Designing a minibinder against the Brachionus protein baculoviral IAP repeat-containing 5-like

Target sequence: MNSNFESKSFLSNRIKSFKGTVFDKQRSKCSAKKMAEAGFYSLQSDSDLVKCYACGIEIQNWSKSSDDPWSVHENQSDCCLYLQLKKSYSQELTVKEFLEVEKYRFLRMNRKIYDQKSVIFKQVLEKIQNLSKDQQIVLTADENNVIKVGVESK

Starting binder: MEEEAEEAFRLFERLTEEIDKIVEEAEEENPGKPLDEGEAEGIWQKLSRLFEKFEELFDEMLERLVRQ

In silico complex, binder last:
Amino acid sequence: MNSNFESKSFLSNRIKSFKGTVFDKQRSKCSAKKMAEAGFYSLQSDSDLVKCYACGIEIQNWSKSSDDPWSVHENQSDCCLYLQLKKSYSQELTVKEFLEVEKYRFLRMNRKIYDQKSVIFKQVLEKIQNLSKDQQIVLTADENNVIKVGVESK
Amino acid sequence: MEEEAEEAFRLFERLTEEIDKIVEEAEEENPGKPLDEGEAEGIWQKLSRLFEKFEELFDEMLERLVRQ
């Protein structure tokens, strides 16, 4: 229930993330609703640090009532697909556009994990091709949590 | 063995293809429809479960290869 069900991919959940923050009940351009419509959700209840659910940009030190969340997001990010498809505060994503952003989000946010797993997998396959009956593959992590593929006696 | 290796290398590509099928099916059923979070939640959960399943399959294949 709690894995990705309360995902920040949904506007309502992004709005809820601002409860209790400096953006809650704020009567400025940086209201919780505008922050959420620009793709942001709150990372910390005791700061103004926010993150876009789609492109992952983190932004803090929001100026008072003069900042427009959409403009700040647009100016600081290079190419956020969410902004490109939504185009404005008032325009809603279509179902297709929502899913395209989800594809983008999953591939972008988990790319390093998948790339790392793919490298490990290829290394294991290469070593298996040369493995003796008395040997086995060993996966270990160094002090930097980098996975090493080795071979040892059974 | 070689067939298993080729399948394992293609898991990420398969994930992308399955996502594209879900997106295409949703568009065919709801052409240009604006997002309704209540209706989209089921599709979103399907995507999330697909990602979880592919990650589990990848990990299981890796474990089997290591134990050989």
């Amino acid at each position: 229930m709690n894995s990705n069900f309360e995902s920040k991919s949904f506007l309502s959940n992004r709005i809820k993330s601002f409860k209790g923050t400096v953006f809650d009940k704020q009567r400025s351009k940086c209201s919780a609703k505008k922050m959420a419509e620009a793709g942001f959700y709150s990372l910390q209840s005791d700061s103004d640090l926010v993150k876009c659910y789609a492109c992952g940009i983190e932004i803090q030190n929001w100026s008072k009532s003069s900042d427009d969340p959409w403009s700040v997001h647009e100016n600081q990010s290079d190419c956020c697909l969410y902004l490109q498809l939504k185009k404005s505060y008032s325009q809603e994503l279509t179902v297709k556009e929502f899913l395209e952003v989800e594809k983008y989000r999953f591939l972008r946010m988990n790319r390093k994990i998948y790339d790392q797993k793919s490298v490990i997998f290829k290394q294991v396959l290469e070593k298996i091709q040369n493995l003796s009956k008395d040997q086995q593959i060993v996966l270990t992590a160094d002090e930097n949590n980098v996975i090493k593929v080795g071979v040892e006696s059974k | 063995m070689e067939e298993e290796a080729e399948e394992a290398f293609r898991l990420f590509e398969r994930l992308t293809e399955e996502i594209d099928k879900i997106v295409e099916e949703a568009e065919e059923e709801n052409p240009g429809k604006p997002l309704d979070e209540g209706e989209a939640e089921g599709i979103w959960q399907k995507l999330s479960r697909l990602f979880e399943k592919f990650e589990e399959l990848f990990d299981e294949m890796l474990e089997r290869l290591v134990r050989q």

The binder's two helices and connecting loop meet a long helical stretch of the target, roughly V95 to I128, along with target residues near F10 and the strand residues I137 and L139. The site mixes hydrophobic side chains with charged ones such as E102, K103 and K117.

Every structure and effect on binding described here comes from computation, not experiment. Mutations are always in the binder, and each candidate is built from and compared with the current lead, initially the starting design.

Candidate 1. Does E39V+A40R+L47A show enhanced predicted affinity? Result: No, diminished. Binder E39 has no steady contact, while A40 grazes target F10 and F98, and L47 grazes target L99 and E102. The variant cannot be placed reliably, so the cause is unclear.

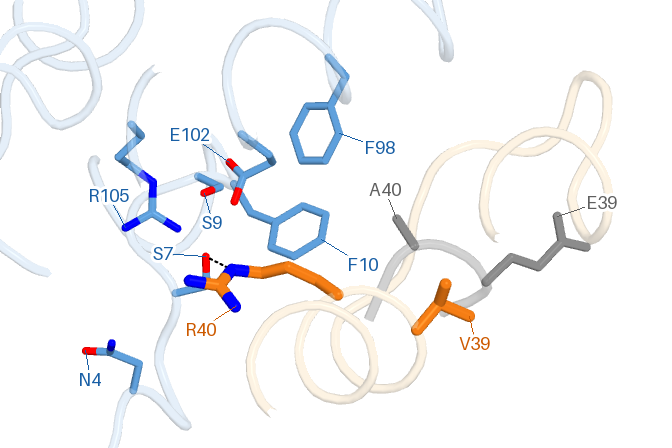
A40R and E39V near target F10, F98 and E102, with old side chains gray, new ones orange and target residues blue. Dashes in these pictures mark polar contacts in a single prediction; the discussion ignores those that don't recur across predictions.

Candidate 2. Could E4D+A40R+W44Y give a tighter hold in the model? Result: No, a much looser hold. Binder W44 originally lies against target F5, S7, F10 and F98 and hydrogen-bonds to target E102; E4 makes no lasting contact. No dependable arrangement emerges. A40R appears in both setbacks, hinting that arginine is too bulky there, but it is never tested alone.

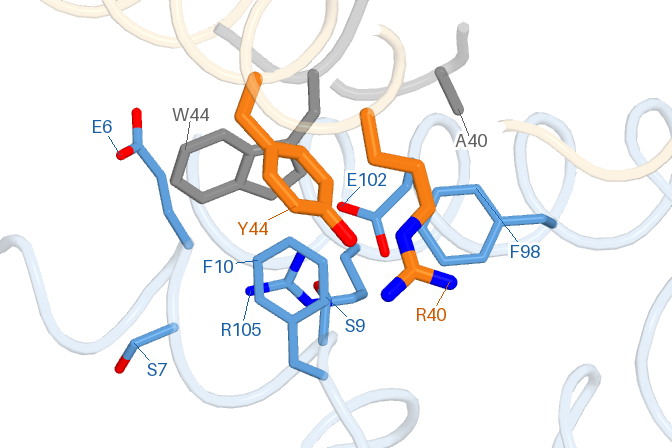
W44Y and A40R beside target S7, F10, F98 and E102.

Candidate 3. Is A26V+E27D+E37K expected to be favourable for binding? Result: No, unfavourable. In the lead, A26 skims target V95 and L99, E27 meets target K96, and E37 hydrogen-bonds to target L11 and S12. Lysine cannot accept hydrogen bonds as glutamate does, which may matter, though the new geometry is uncertain.

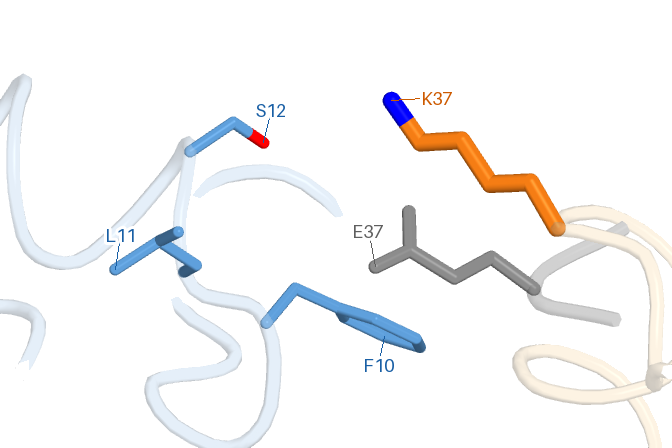
E37K beside target F10, L11 and S12.

Candidate 4. If you tried V23Q+Q45E+L65Y, what prediction would you anticipate? Result: A steep decline. Binder V23 normally rests on target L99, Q45 brushes target F5, and L65 nestles among target F121, V124, L125 and I128. Adding polar groups at two hydrophobic contacts could be costly, but there is no trustworthy complex to confirm it.

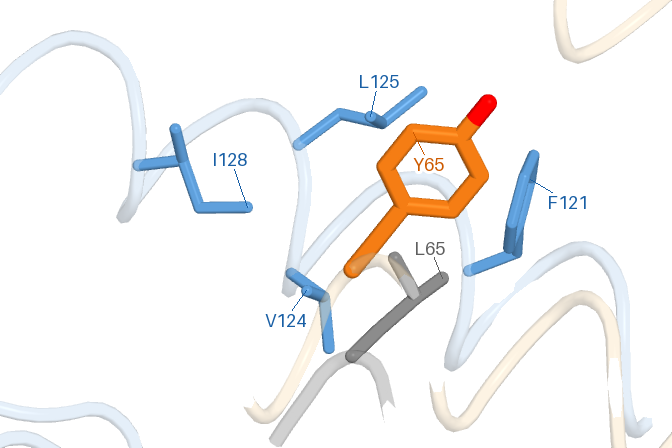
L65Y among target F121, V124, L125 and I128.

Candidate 5. Does E37D+W44Y+V66A enhance computed affinity? Result: No, it is greatly diminished. All three side chains shrink: the two near target F10, and V66, which fills space beside target V124, I137 and L139. The binder's placement becomes doubtful, and no mutation can be singled out.

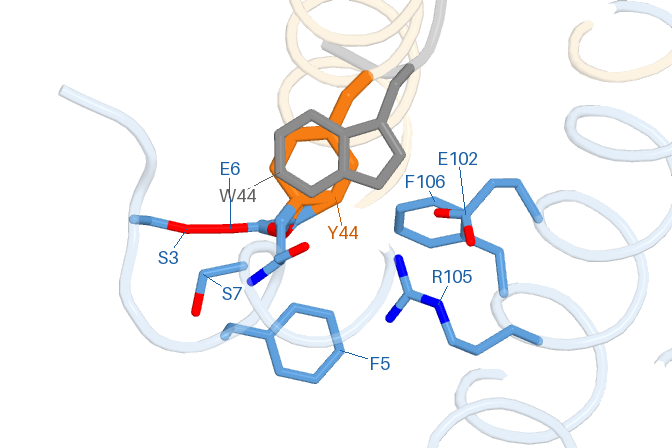
W44Y near target F5, S7, E102 and F106.

Candidate 6. Could D20Q+E37W+F51W tighten the predicted hold? Result: No, it loosens. Glutamine gives up the charge behind D20's salt bridge with target K103, while bulky tryptophans replace E37, near target S12, and F51, against target F106. Crowding is conceivable, but the model settles on no clear fit.

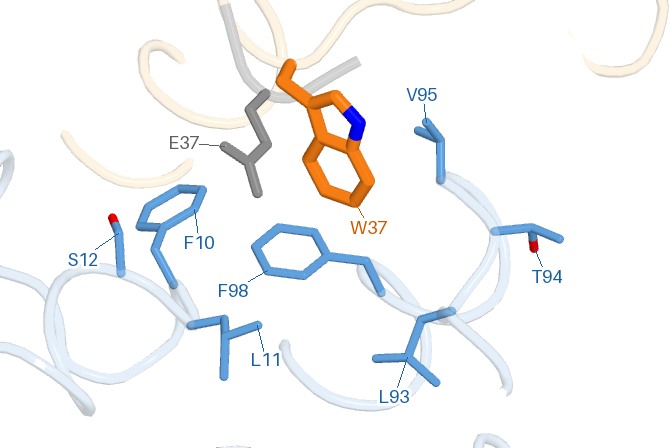
E37W near target F10, L11, S12 and F98.

Candidate 7. Could you say whether E27V+M61E+L62E is favourable in the model? Result: It is strongly unfavourable. Binder E27 adjoins target K96, M61 grazes target F121, and L62 sits against target I120, F121 and L139. The new position is unresolved, but burying carboxylates in this oily patch is a plausible penalty.

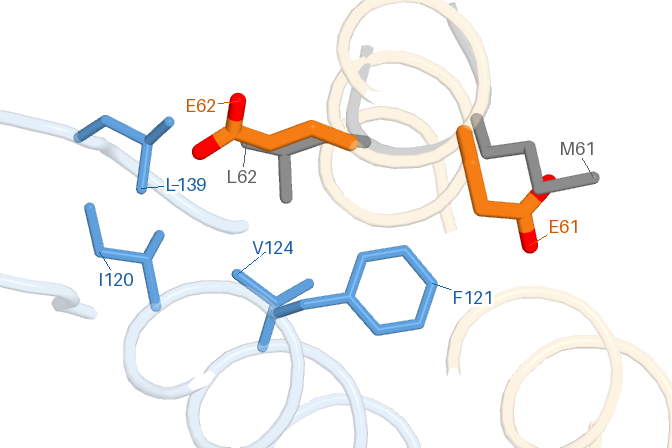
L62E and M61E, laid onto the earlier design's pose, near target I120, F121 and L139.

Candidate 8. What computed outcome would you expect from L15T+E37D+V66A? Result: A decline, with no reliable binding arrangement. Binder L15 has no steady target partner, and the other two mutations recur from candidate 5. Alanine may leave a gap beside target V124, I137 and L139, although its effect cannot be separated from the rest.

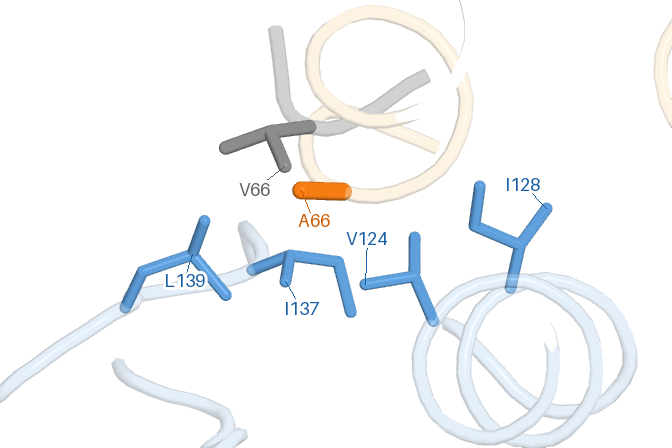
V66A, laid onto the earlier design's pose, near target V124, I137 and L139.

Candidate 9. Does N30F+W44Y+L65F show enhanced predicted affinity? Result: Yes, enhanced, and it becomes the current lead. Binder F30 reaches target V95, where asparagine made no steady contact. Y44 keeps tryptophan's neighbours but hydrogen-bonds to target S7 instead of E102, while F65 retains only target F121. The added hydrophobic contact may help. Tyrosine at 44 is evidently acceptable in this company, despite candidates 2 and 5.

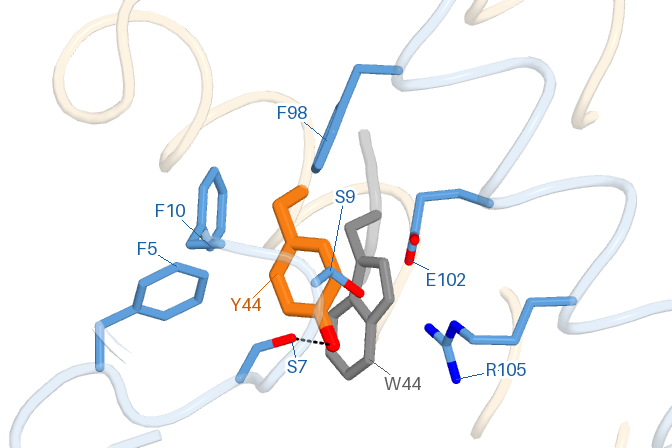
W44Y among target F5, S7, F10, F98 and E102.

Candidate 10. Could F9L+P31G+D59N give a tighter modelled hold? Result: No, a looser one. In the lead, F9 brushes target Y114, P31 has no regular partner, and D59 forms a salt bridge with target K117. Losing that charge pairing might hurt, though the variant's placement is too uncertain to tell.

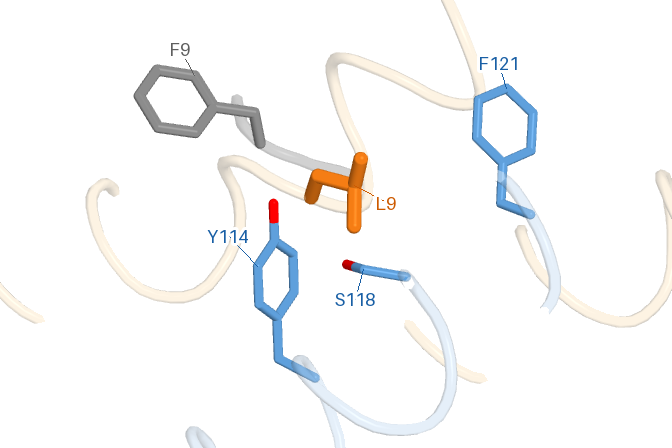
F9L, laid onto the earlier design's pose, near target Y114, S118 and F121.

Candidate 11. Is D20I+P31G+I43F predicted to favour binding? Result: Yes, strongly, and this is the new lead. Binder F43 extends isoleucine's contact with target L99 to target E102. I20 gives up the salt bridge and only skims target K103, and G31 stays out of contact. The whole binder shifts: its F9 settles against target Y114, and its F12 backbone and T16 hydrogen-bond to target N110. Meanwhile its I19 leaves target K103, and its F30 and K33 loosen from target V95. The reseating may explain the gain, but no single mutation can take the credit.

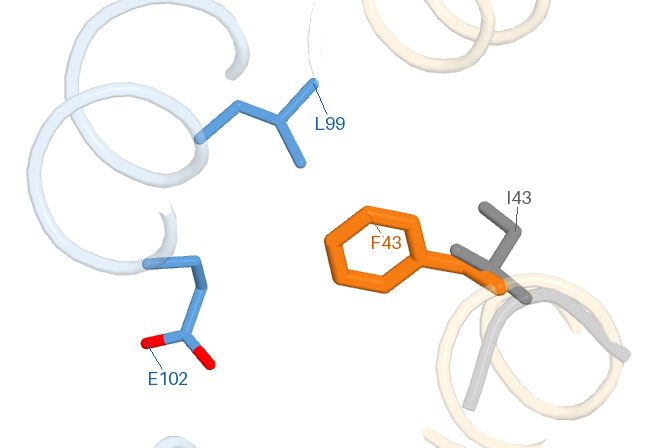
I43F beside target L99 and E102, with the old binder laid onto the new pose.

Candidate 12. If you tried E27K+F30V+E55L, what would you expect the model to show? Result: A large decline. Binder K27 turns a like-charge encounter with target E100 into a salt bridge, but approaches the positive target K103. Binder E24 pairs with that lysine while nearing target E100, and V30 meets target V95. L55 trades the salt bridge with target K117 for contact with target M1, and binder E37 loses its hydrogen bond to target N13. These losses may outweigh the new pairings.

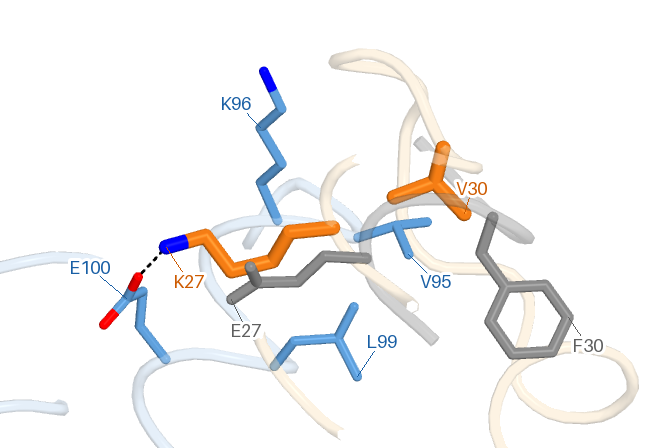
E27K and F30V near target V95, K96, L99 and E100.

Candidate 13. Does F9L+E37Q+F51H enhance computed affinity? Result: No, it is diminished. Binder Q37 preserves glutamate's contacts with target F10 and N13, but L9 hardly reaches target Y114. H51 keeps target I113 and gains target F5, while losing target F106, M109 and N110. The backbone hydrogen bond from binder F12 to target N110 also disappears. Thinner aromatic packing is a likely explanation.

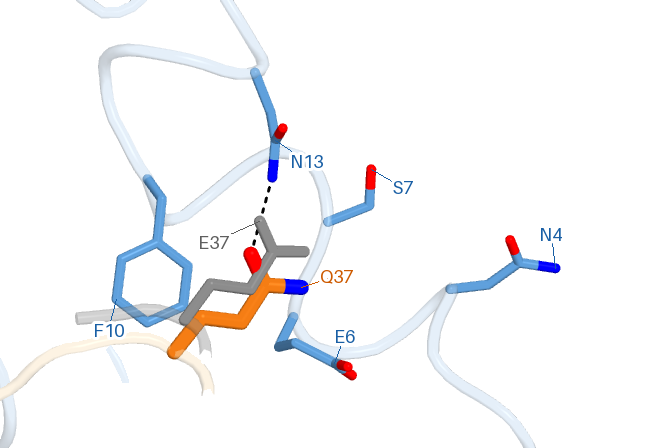
E37Q near target S7, F10 and N13.

Candidate 14. Could F30W+A40K+V66H tighten the predicted hold? Result: No, it is far looser. Binder F30 and A40 lie at the fringes of target V95 and F10 respectively, and V66 fits against target V124, I137 and L139. All three grow, and two gain markedly polar ends. They may not fit, but no credible complex is available to check.

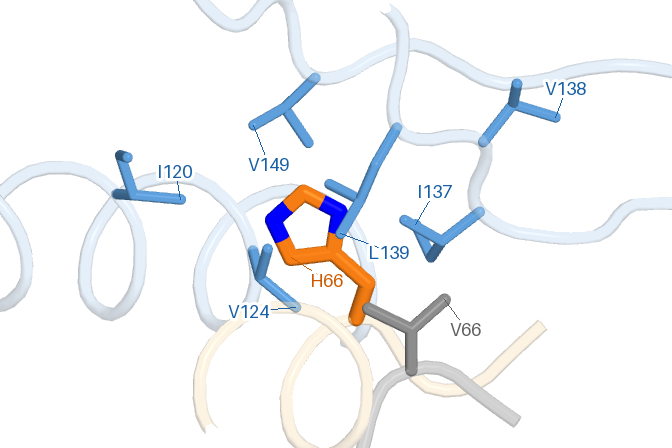
V66H, laid onto the earlier design's pose, near target V124, I137 and L139.

Candidate 15. Would you call I19E+L35Y+A40S favourable in the model? Result: No, highly unfavourable, and the binding geometry is left in doubt. Binder I19 lies against target F106, L107 and N110, L35 against target F98, and A40 near target F10. Each replacement adds polarity, and a charge at 19 seems especially ill suited to its surroundings.

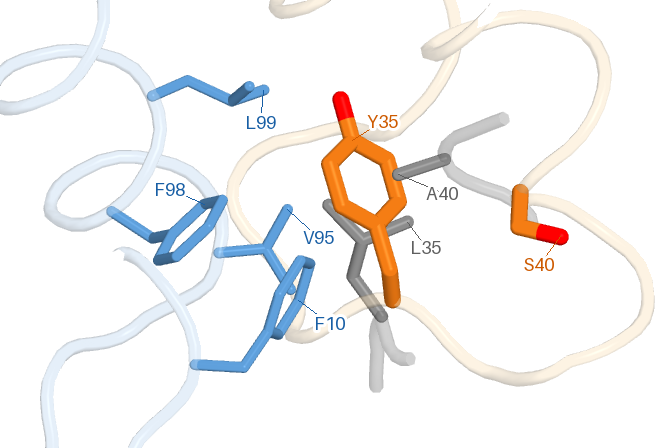
L35Y and A40S, laid onto the earlier design's pose, near target F10, V95 and F98.

Candidate 16. What prediction would you anticipate for E6K+T16N+E37D? Result: Essentially no change, so the lead stays. Binder N16 keeps threonine's contact with target L107 and hydrogen bond to target N110, and K6 remains off the interface. D37 loses target F10 and N13, while other contacts come and go. Those made by E37 therefore look dispensable in this setting.

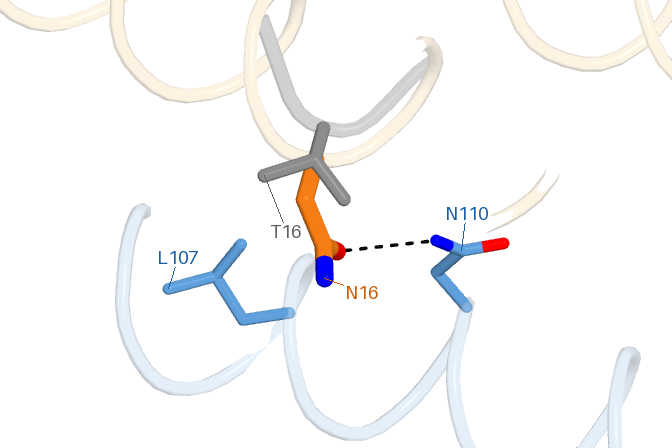
T16N beside target L107 and N110.

Candidate 17. Does F30S+D59Y+E63D show enhanced modelled affinity? Result: No, sharply diminished. Binder F30 and E63 have only glancing contacts, with target V95 and L139 respectively, whereas D59 pairs with target K117. As in candidate 10, removing that charge is a suspect, but no reliable structure supports the inference.

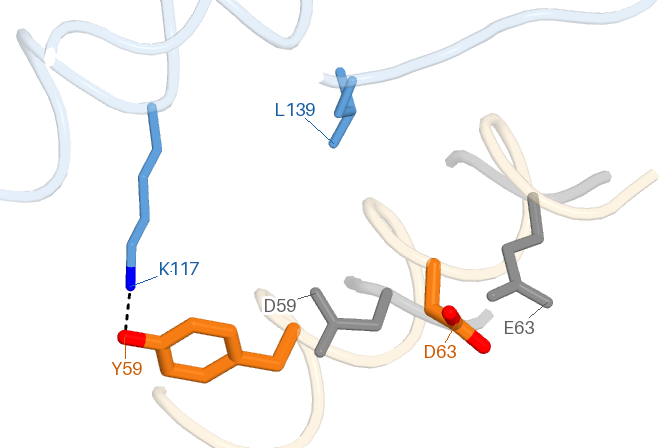
D59Y and E63D near target K117 and L139.

The best design overall is candidate 11, which carries D20I+N30F+P31G+I43F+W44Y+L65F. It is predicted to bind far better than the start, with a confidently modelled interface.

Final sequence: MEEEAEEAFRLFERLTEEIIKIVEEAEEEFGGKPLDEGEAEGFYQKLSRLFEKFEELFDEMLERFVRQ

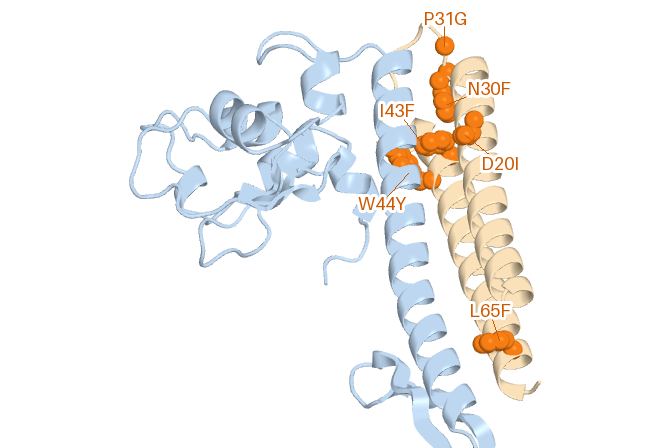
The final complex, with the target pale blue, the binder pale orange and side chains that differ from the start as orange spheres.

What does this target want? Because the mutations come in groups, the lessons for individual positions are inferences. The predictions favour a long hydrophobic face rich in aromatic rings. Binder F43, Y44 and F51 cover the target from L99 to I113, with Y44 also touching target F10 and hydrogen-bonding to target E102. Binder F9 and F12 meet target Y114, while I19, V23 and L35 supply aliphatic contacts with target L107, L99 and F98. At the far end, binder F58, L62, F65 and V66 cover the patch around target F121, V124 and L139.

Among polar contacts, the predictions favour acids at binder 55 and 59, facing target K117, and a small hydrogen-bonding residue at 16, threonine or asparagine, facing target N110. The starting salt bridge at binder 20 can be spared.

The changes to avoid are those seen only in candidates predicted to bind worse: charged or polar groups at binder 19, 23, 62, 65 or 66, smaller side chains at 9, 51 or 66, anything larger than alanine at 40, and loss of either acid beside target K117.